Researcher: The target is a type II toxin-antitoxin system VapC family toxin: MSCWVRSAFLRSLSLRGCSGMSRVNFVLDTSVFIEHIVENAPFRSKAEELLRRGMRRETSVFVIPQVLSETLYVSSRIYRFAGVEEFNEKALEYVMWIAESFNVYDPVSLYVNAGELRKRLGIALTDCYVIASAEALGAKAVFARPEKEMLRVMGSVRDVVLFLAET

The starting antibody Fv, numbered sequentially along each chain, is: VH: QVQLVESGGGLVQPGRSLRLSCAASGFDYAQLFSHWVRQVPGKGLEWVSGISYDGNQKVYADFVKGRFTIARDNAKNSLFLQMNSLRAEDTALYYCAKDVALKTSGFIFELVWGQGTTVTVSS VL: AIQMTQSPSSLSASVGDRVTITCRTSQTIDPDLNWYQQKPGKAPKLLIYDVFKLKSGVPSRFSGSGYGTDFTLTISSLQPEDFATYFCQQLGSTPRAFGQGTKVEIK

Structure prediction before any mutation:
């Protein structure tokens, strides 16, 4: 077999994530990128595998502009608190790498759909954008771990969200 | 939840040395600075020293430069403050504190504090 | 290094009073300033982060505001458990800067 799923995490998501098979599409939340840049993050290896497979086109990885902006802000603060001298420049380089490496998804209908989700679910607006994007793309919305707000609405979003913490 | 426990405080004569330790436990989401902060009873907080996670950046308040040395041992999850040439004005409660990033609907950046260890410098 | 000065250094107030504490920085800072509450014998506890955002579990009577060099913590109706010392702290700078504290006492 010339292709096989090497990660238990990716096997739990789909055995069809290899080139030449049906693909699972992913829309990544900011928390996945933060797991990727933090050396000791508990789910860093799972984040790395998702990004690597997306770079190799074995899966389709999507990112939305709202997540790019949030990633810049959060990673810049993380680098600053870690003592990185050129912290904002490093954060900008990372965000530009994401935008160049993966599929940026930004249709006009997303703004309406995310607003309706915000109204219905009452969770953070950026999370609504990620979930609405995943619904529109037939993809999974990937977060690092469930937060209290998300847990409250899990019955409504269970079929579209995935958590790195749970795989 | 990061938890911090200081030790090594005590009564010491002026000019002598003490070494403070801080043991960290619990989840550390990001590799951020650790600090020593002191407080004279009834007074404000004074930042003493900070160290980056990799130990390559060490910063000191002017009033302790040349006398105090900060260090860390990441394998043991420990932070240290070597205090030399102690003076009466160094008498204080010494806190270990750590920058922490917490994931919520965004990210919260805060200091997590230990309970402190008392240093008394007198004859 | 950023210097932070709180006003007043202490105040006396009654339960139900509106209390305002200010923190002034020596230069314009990014709006990443925290407020902490410290009770006697206890370590500081975060109340407000990023100038105005309440930490989970903090009562809504606490609020923060400010920009540039002038920042304010307000307690809209003081409660018995609010008698404590309050500190402002600038995030992310090296060295980390603290206000000298404001003690709120019962009248």
């Amino acid at each position: 077999m010339s292709c096989w799923v090497r990660s238990a995490f990716l096997r739990s998501l789909s055995l069809r994530g290899c080139s030449g098979m049906s693909r699972v599409n992913f829309v990544l939340d900011t928390s996945v990128f933060i797991e990727h840049i933090v050396e000791n993050a508990p789910f860093r290896s799972k984040a790395e595998e998702l990004l690597r497979r997306g770079m190799r086109r074995e899966t389709s990885v999507f990112v939305i502009p709202q997540v790019l902006s949030e990633t810049l802000y959060v990673s810049s603060r993380i680098y600053r608190f870690a003592g990185v001298e050129e912290f904002n420049e490093k954060a900008l380089e990372y965000v530009m790498w994401i935008a160049e490496s993966f599929n940026v998804y930004d249709p006009v209908s997303l703004y309406v759909n995310a607003g309706e989700l915000r109204k219905r679910l009452g969770i953070a607006l950026t999370d609504c954008y990620v979930i609405a994007s995943a619904e529109a793309l037939g993809a999974k919305a990937v977060f690092a771990r469930p937060e209290k707000e998300m847990l409250r609405v899990m019955g409504s979003v269970r079929d579209v969200v995935l958590f790195l913490a749970e795989t | 939840q990061v938890q911090l426990v200081e030790s090594g405080g005590g009564l010491v004569q002026p000019g002598r040395s003490l070494r403070l330790s801080c043991a960290a436990s619990g989840f550390d989401y990001a590799q951020l600075f650790s600090h020593w902060v002191r407080q004279v009873p009834g007074k404000g907080l004074e930042w003493v020293s900070g160290i980056s996670y990799d130990g390559n950046q060490k910063v000191y308040a002017d009033f302790v430069k040349g006398r105090f040395t900060i260090a860390r041992d990441n394998a043991k999850n420990s932070l240290f403050l070597q205090m030399n040439s102690l003076r009466a004005e160094d008498t204080a409660l010494y806190y270990c504190a750590k920058d922490v990033a917490l994931k919520t609907s965004g990210f919260i950046f805060e200091l997590v504090w230990g309970q402190g260890t008392t240093v008394t410098v007198s004859s | 290094a950023i210097q932070m000065t709180q006003s007043p250094s202490s105040l006396s107030a009654s339960v139900g009073d509106r209390v305002t504490i200010t923190c002034r920085t020596s230069q314009t800072i990014d709006p990443d300033l925290n407020w902490y509450q410290q009770k006697p014998g206890k370590a500081p506890k975060l109340l407000i982060y990023d100038v105005f955002k309440l930490k989970s579990g903090v009562p809504s009577r606490f609020s923060g505001s400010g920009y540039g060099t002038d920042f304010t913590l307000t307690i809209s109706s003081l409660q018995p458990e609010d008698f404590a010392t309050y500190f402002c702290q600038q995030l992310g700078s090296t060295p980390r800067a603290f206000g000298q504290g404001t003690k709120v006492e019962i009248k």

Modeller: Every structure and outcome here is a computed prediction, and none has been measured experimentally.

Researcher: Heavy Phe27 rests against target Pro42. Is heavy Phe27→Leu neutral for binding?

Modeller: Yes, it is predicted to be about neutral, so the starting design remains the current lead. Leucine only grazes target Arg145, and heavy Tyr29 loses its hydrogen bond to target Glu35. The ring seems dispensable here.

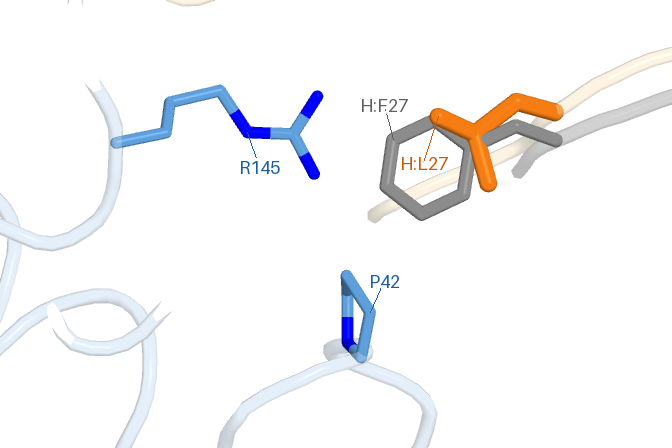
Heavy Phe27→Leu near target Pro42 and Arg145, with the old side chain gray, the new one orange and target residues blue. Throughout, dashed lines are the polar contacts of just the one model drawn; the text counts only contacts that most of the models share.

Researcher: Light Gly92 just brushes target Arg80 and Phe81. Evaluate light Gly92→Lys: better binder, worse or equivalent?

Modeller: A better binder by prediction, and now the current lead. The backbones of light Lys92 and Leu91 hydrogen-bond to target Arg80. Light Asp32 gains a salt bridge to target Arg77, while light Asp30 loses one to target Arg80. The benefit may come from loop placement more than charge.

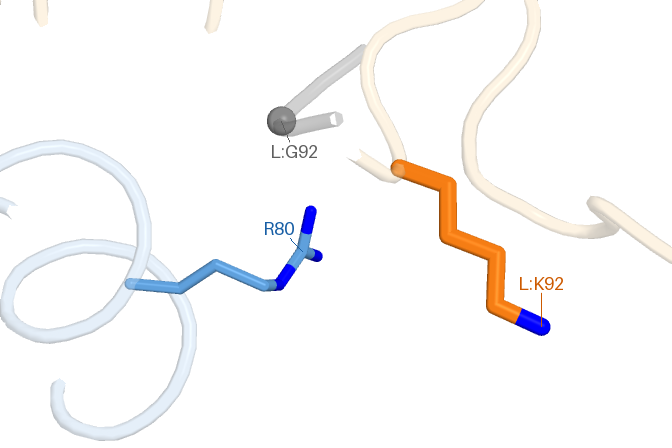
Light Gly92→Lys beside target Arg80, with the old binder overlaid on the new pose.

Researcher: Heavy Asp54 has no stable contact, and heavy Thr104 skims target Glu147. Give me a call on heavy Asp54→Ser/Thr104→Glu: keep, cut or indifferent?

Modeller: Keep; predicted binding improves, making this the current lead. Neither new residue holds a steady contact, though heavy Phe27 now meets target Arg145 and heavy Phe107 meets target Thr30. The effect looks indirect, and neither replacement can be credited alone.

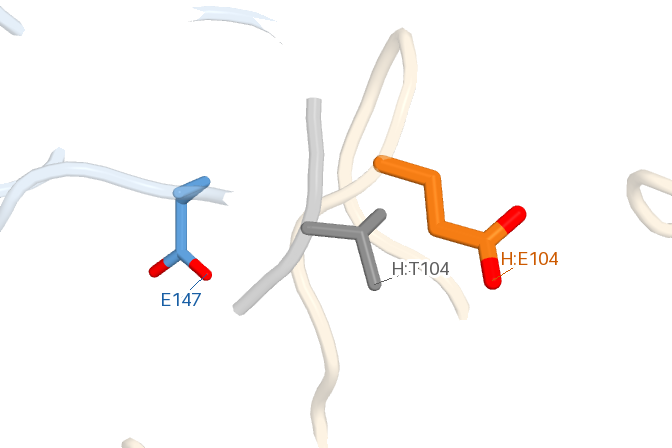
Heavy Thr104→Glu with target Glu147.

Researcher: Light Leu91 lies against target Phe81, its backbone bonded to target Arg80. Can I order light Leu91→Ile without losing binding?

Modeller: Yes, binding is expected to improve, and this becomes the current lead. Isoleucine keeps both contacts, while heavy Phe33 loses a backbone hydrogen bond to target Phe81. The contacts don't explain the gain.

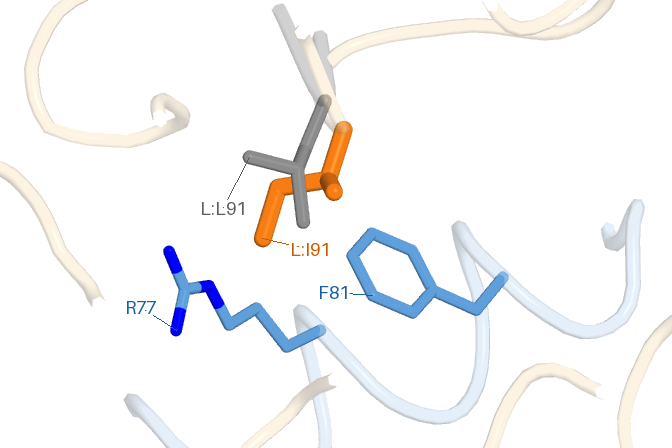
Light Leu91→Ile with target Arg77 and Phe81.

Researcher: Heavy Ser105 hydrogen-bonds to target Glu149. Would heavy Ser105→Gly be a gain or a loss?

Modeller: Neither, as modelled, so the current lead stands. The glycine backbone bonds to target Glu147 instead, plausibly a fair exchange.

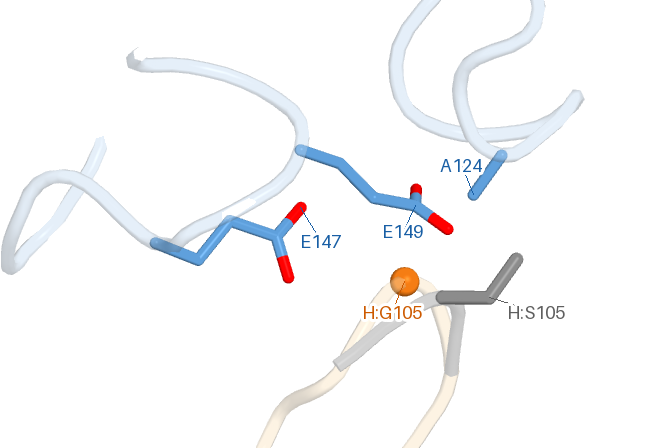
Heavy Ser105→Gly among target Ala124, Glu147 and Glu149.

Researcher: Heavy Phe27 touches target Pro42 and Arg145; heavy Tyr29 touches target Ser31 and Ile34 and bonds to Glu147. Heavy Phe107 sits among target Thr30, Ser31, Ile34, Glu70 and Val74, and heavy Phe109 against target Arg77, Ile78 and Phe81. Is heavy Phe27→Trp/Tyr29→Thr/Phe107→Leu/Phe109→Met bad news?

Modeller: Yes, predicted binding is far worse, and the pose shifts. Heavy Trp27 meets target Asn40, and heavy Thr29 only skims that loop. Heavy Leu107 touches target Val74 and Ile78, while heavy Met109 retains target Arg77 and Phe81. Removing aromatic rings from the target's helices probably hurts, though no replacement is isolated.

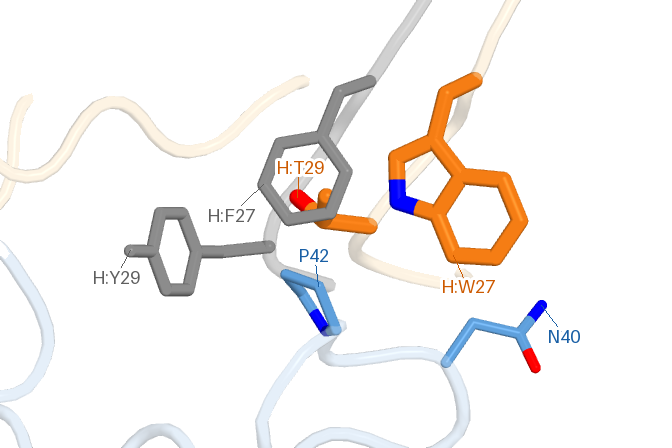
Heavy Tyr29→Thr/Phe27→Trp near target Asn40 and Pro42, with the old binder overlaid on the new pose.

Researcher: Is heavy Phe107→Gln alone neutral, given that ring's place around target Ile34 and Val74?

Modeller: No, it is predicted to be detrimental. Glutamine keeps only target Val74, and the binder moves. A flexible polar side chain probably fills this partly hydrophobic site poorly.

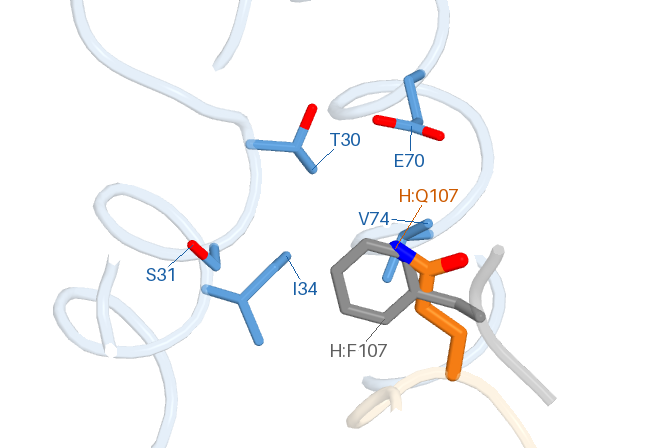
Heavy Phe107→Gln among target Thr30, Ser31, Ile34, Glu70 and Val74.

Researcher: Heavy Ala30 touches target Ile78, and light Asp32 forms salt bridges with target Arg77 and Arg80. Evaluate heavy Ala30→Pro/light Asp32→Glu: better, worse or equivalent?

Modeller: Worse in predicted binding, so the candidate is dropped. Proline lies against target Val38 and Ala41; glutamate keeps both bridges and leans on target Arg77. Heavy Phe27 and Tyr29 lose packing, so rearranging their loop may be the cost.

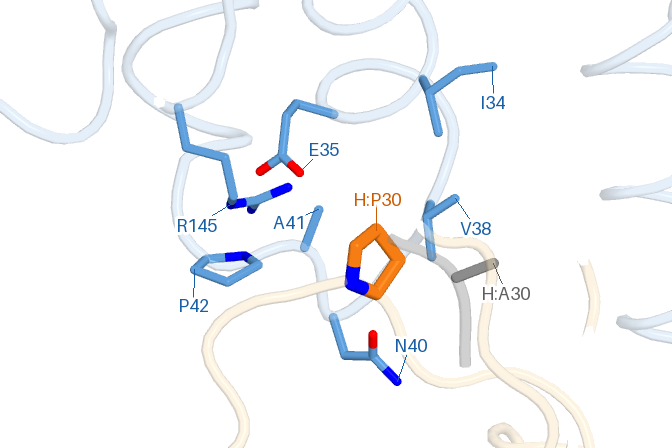
Heavy Ala30→Pro with nearby target residues, including Glu35, Val38 and Ala41.

Researcher: Heavy Tyr53 scarcely reaches target Asn40. Your call on heavy Tyr53→Asp: keep, cut or indifferent?

Modeller: Cut; computed binding worsens. Aspartate only grazes target Val38, Glu39 and Asn40, and heavy Phe27 and Tyr29 lose contacts. Losing the ring may matter, perhaps compounded by placing an acid near target Glu39.

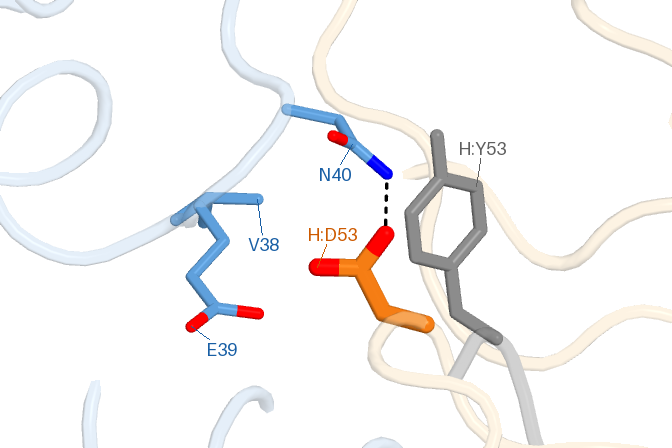
Heavy Tyr53→Asp beside target Val38, Glu39 and Asn40.

Researcher: Heavy Ser105 still bonds to target Glu149. Can I order heavy Ser105→Thr without worry?

Modeller: No, binding is expected to drop, so serine stays. Threonine hardly reaches target Glu149. Unlike glycine, it gives up the hydrogen bond without making a substitute, which may explain the difference.

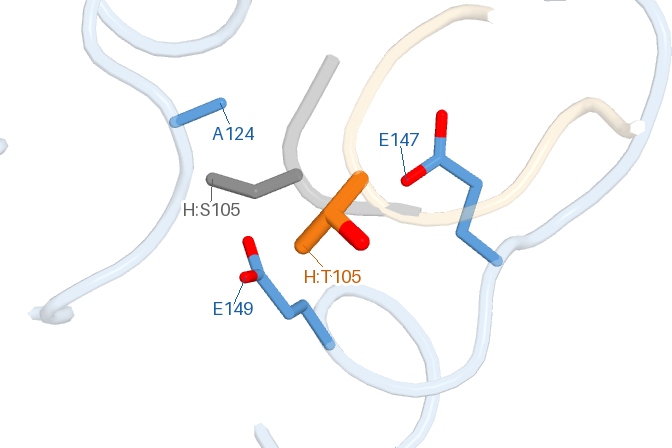
Heavy Ser105→Thr among target Ala124, Glu147 and Glu149.

Researcher: Heavy Leu32 covers target Ile78, Phe81 and Ala82, while light Asp32 pairs with target Arg77 and Arg80. Would heavy Leu32→Ile/light Asp32→Glu be a gain or a loss?

Modeller: A large predicted loss. Both keep their partners, and glutamate adds packing against target Arg77. However, heavy Tyr29 loses target Ser31 and Glu147, and heavy Ala30 loses target Ile78. The pair may unsettle the first heavy loop in this background.

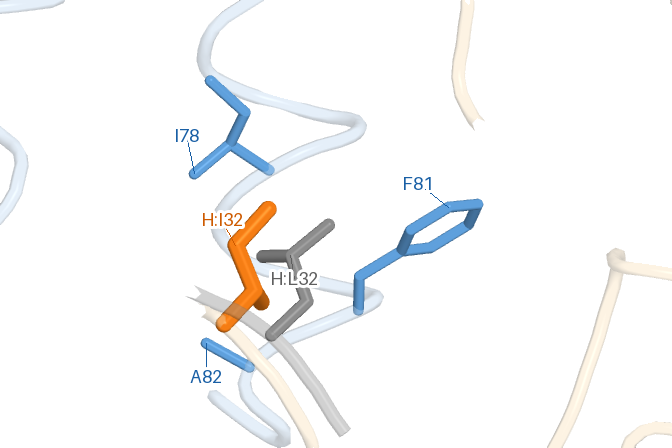
Heavy Leu32→Ile against target Ile78, Phe81 and Ala82.

Researcher: In the current lead, heavy Ala30 and Leu32 share target Ile78, heavy Ser105 bonds to target Glu149, and light Asp32 pairs with those arginines. Is heavy Ala30→Pro/heavy Leu32→Ile/heavy Ser105→Gly/light Asp32→Glu bad news?

Modeller: No, the prediction is good news, and all four enter the current lead. Heavy Pro30 meets target Glu35, Val38 and Ala41, and heavy Ile32 retains target Ile78, Phe81 and Ala82. The heavy Gly105 backbone bonds to target Glu147, and light Glu32 keeps both bridges. These replacements are neutral or harmful in smaller sets, so they seem interdependent, perhaps through loop shape.

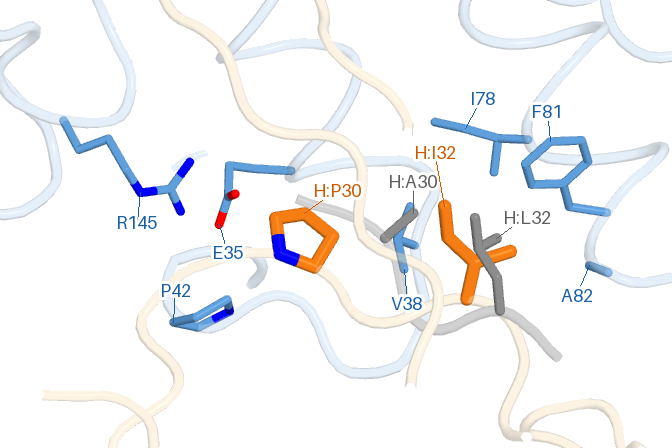
Heavy Ala30→Pro/Leu32→Ile with target residues including Glu35, Val38, Ile78 and Phe81.

Researcher: Light Arg96 now lies against target Phe81. Is light Arg96→Tyr neutral?

Modeller: No, it is modelled as strongly detrimental. Tyrosine still touches target Phe81, but heavy Ile32 loses target Ala82, heavy Tyr53 loses target Glu39, and heavy Lys103 loses its bridge to target Glu147. The rigid ring may disturb how the heavy chain sits.

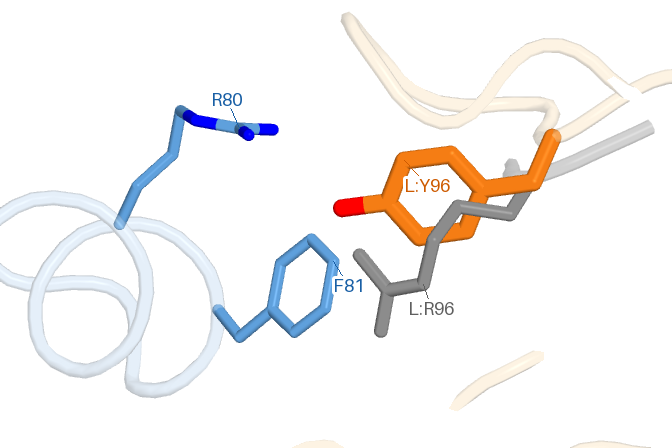
Light Arg96→Tyr beside target Arg80 and Phe81.

Researcher: Heavy Tyr53 now rests on target Glu39 and Asn40. Evaluate heavy Tyr53→Leu: better, worse or equivalent?

Modeller: A worse binder, by prediction. Leucine keeps both contacts, but hydrogen bonds vanish between heavy Gln31 and target Asn40, and between heavy Glu104 and target Lys148. Since aspartate also loses, tyrosine's shape may suit this position.

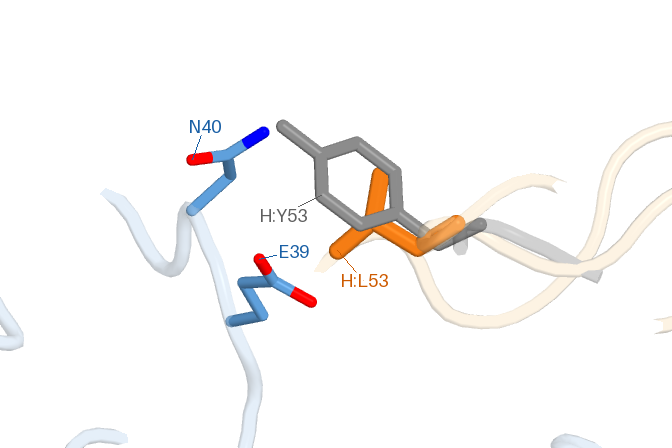
Heavy Tyr53→Leu beside target Glu39 and Asn40.

Researcher: Heavy Pro30 touches target Glu35, Val38 and Ala41, and the heavy Gln31 backbone bonds to target Asn40. Heavy Lys103 bridges target Asp29, Asp127 and Glu147; light Ile91 contacts target Arg80 and Phe81. Your call on heavy Pro30→Leu/heavy Gln31→Thr/heavy Lys103→Arg/light Ile91→Leu?

Modeller: Cut; predicted binding falls sharply. Heavy Leu30 loses target Glu35, heavy Thr31 adds a bond to target Asn40, and heavy Arg103 swaps its target Glu147 bridge for Glu70. Light Leu91 keeps its contacts but reverses an earlier gain. That reversal, the missing proline or the altered bridges could each contribute.

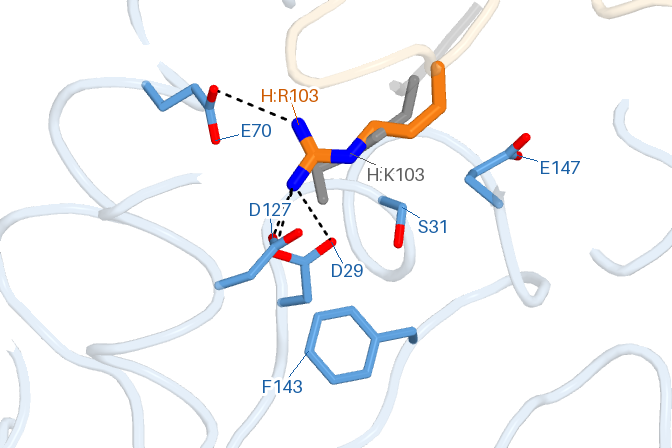
Heavy Lys103→Arg among target residues including Asp29, Glu70, Asp127 and Glu147.

Researcher: Heavy Gln31 bonds to target Asn40, and heavy Phe33 covers target Phe81 and Ala82. Heavy Gln57 touches target Gly83, and heavy Asp99 touches target Phe81. Can I order heavy Gln31→Thr/Phe33→Met/Gln57→Thr/Asp99→Phe without losing binding?

Modeller: Yes, binding is expected to improve, and this candidate becomes the current lead. Heavy Thr31 and Met33 make only glancing contacts, heavy Thr57 hydrogen-bonds to the target Ala82 backbone, and heavy Phe99 lies against target Phe81. Heavy Ser52 and Tyr53 also reach target Ala82. A ring probably suits target Phe81 better than an acid does, though the four replacements share the credit.

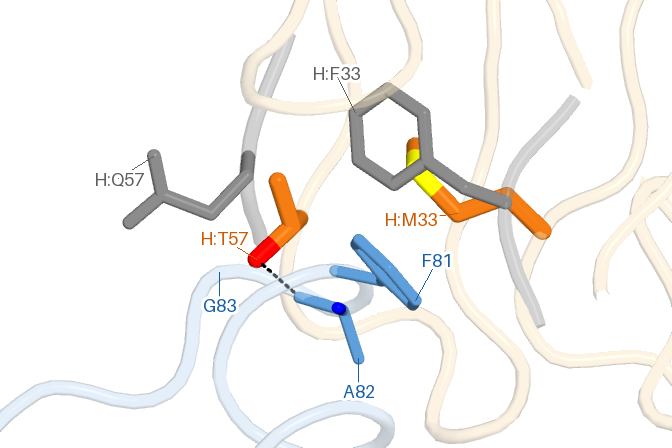
Heavy Gln57→Thr/Phe33→Met near target Phe81, Ala82 and Gly83.

Researcher: Which candidate is best overall?

Modeller: That one, predicted to bind far better than the start, with a confidently modelled interface: VH: QVQLVESGGGLVQPGRSLRLSCAASGFDYPTIMSHWVRQVPGKGLEWVSGISYSGNTKVYADFVKGRFTIARDNAKNSLFLQMNSLRAEDTALYYCAKFVALKEGGFIFELVWGQGTTVTVSS VL: AIQMTQSPSSLSASVGDRVTITCRTSQTIDPELNWYQQKPGKAPKLLIYDVFKLKSGVPSRFSGSGYGTDFTLTISSLQPEDFATYFCQQIKSTPRAFGQGTKVEIK

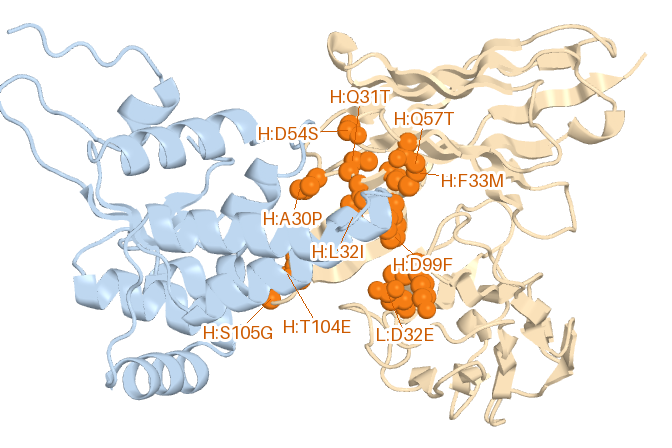
The final complex, with the target pale blue, the binder pale orange and side chains that differ from the start as orange spheres.

Researcher: What does this target want from a binder?

Modeller: The predictions favor hydrophobic cover on its helices: heavy Phe107 against target Ile34 and Val74, and heavy Ile32, Phe99 and Phe109 around target Phe81. Heavy Pro30 and Tyr53 cover the region around target Val38.

They also favor complementary charges, with light Glu32 and Asp50 facing the target's Arg77 and Arg80 patch, and heavy Lys103 among target Asp29, Asp127 and Glu147. On the light chain, Ile91, Lys92 and Arg96 each have support from a single replacement.

They disfavor glutamine at heavy 107, aspartate or leucine at heavy 53, threonine at heavy 105 and tyrosine at light 96. Heavy Pro30, Ile32 and Gly105 are best carried together with light Glu32, since the pairs taken from that set lower predicted binding.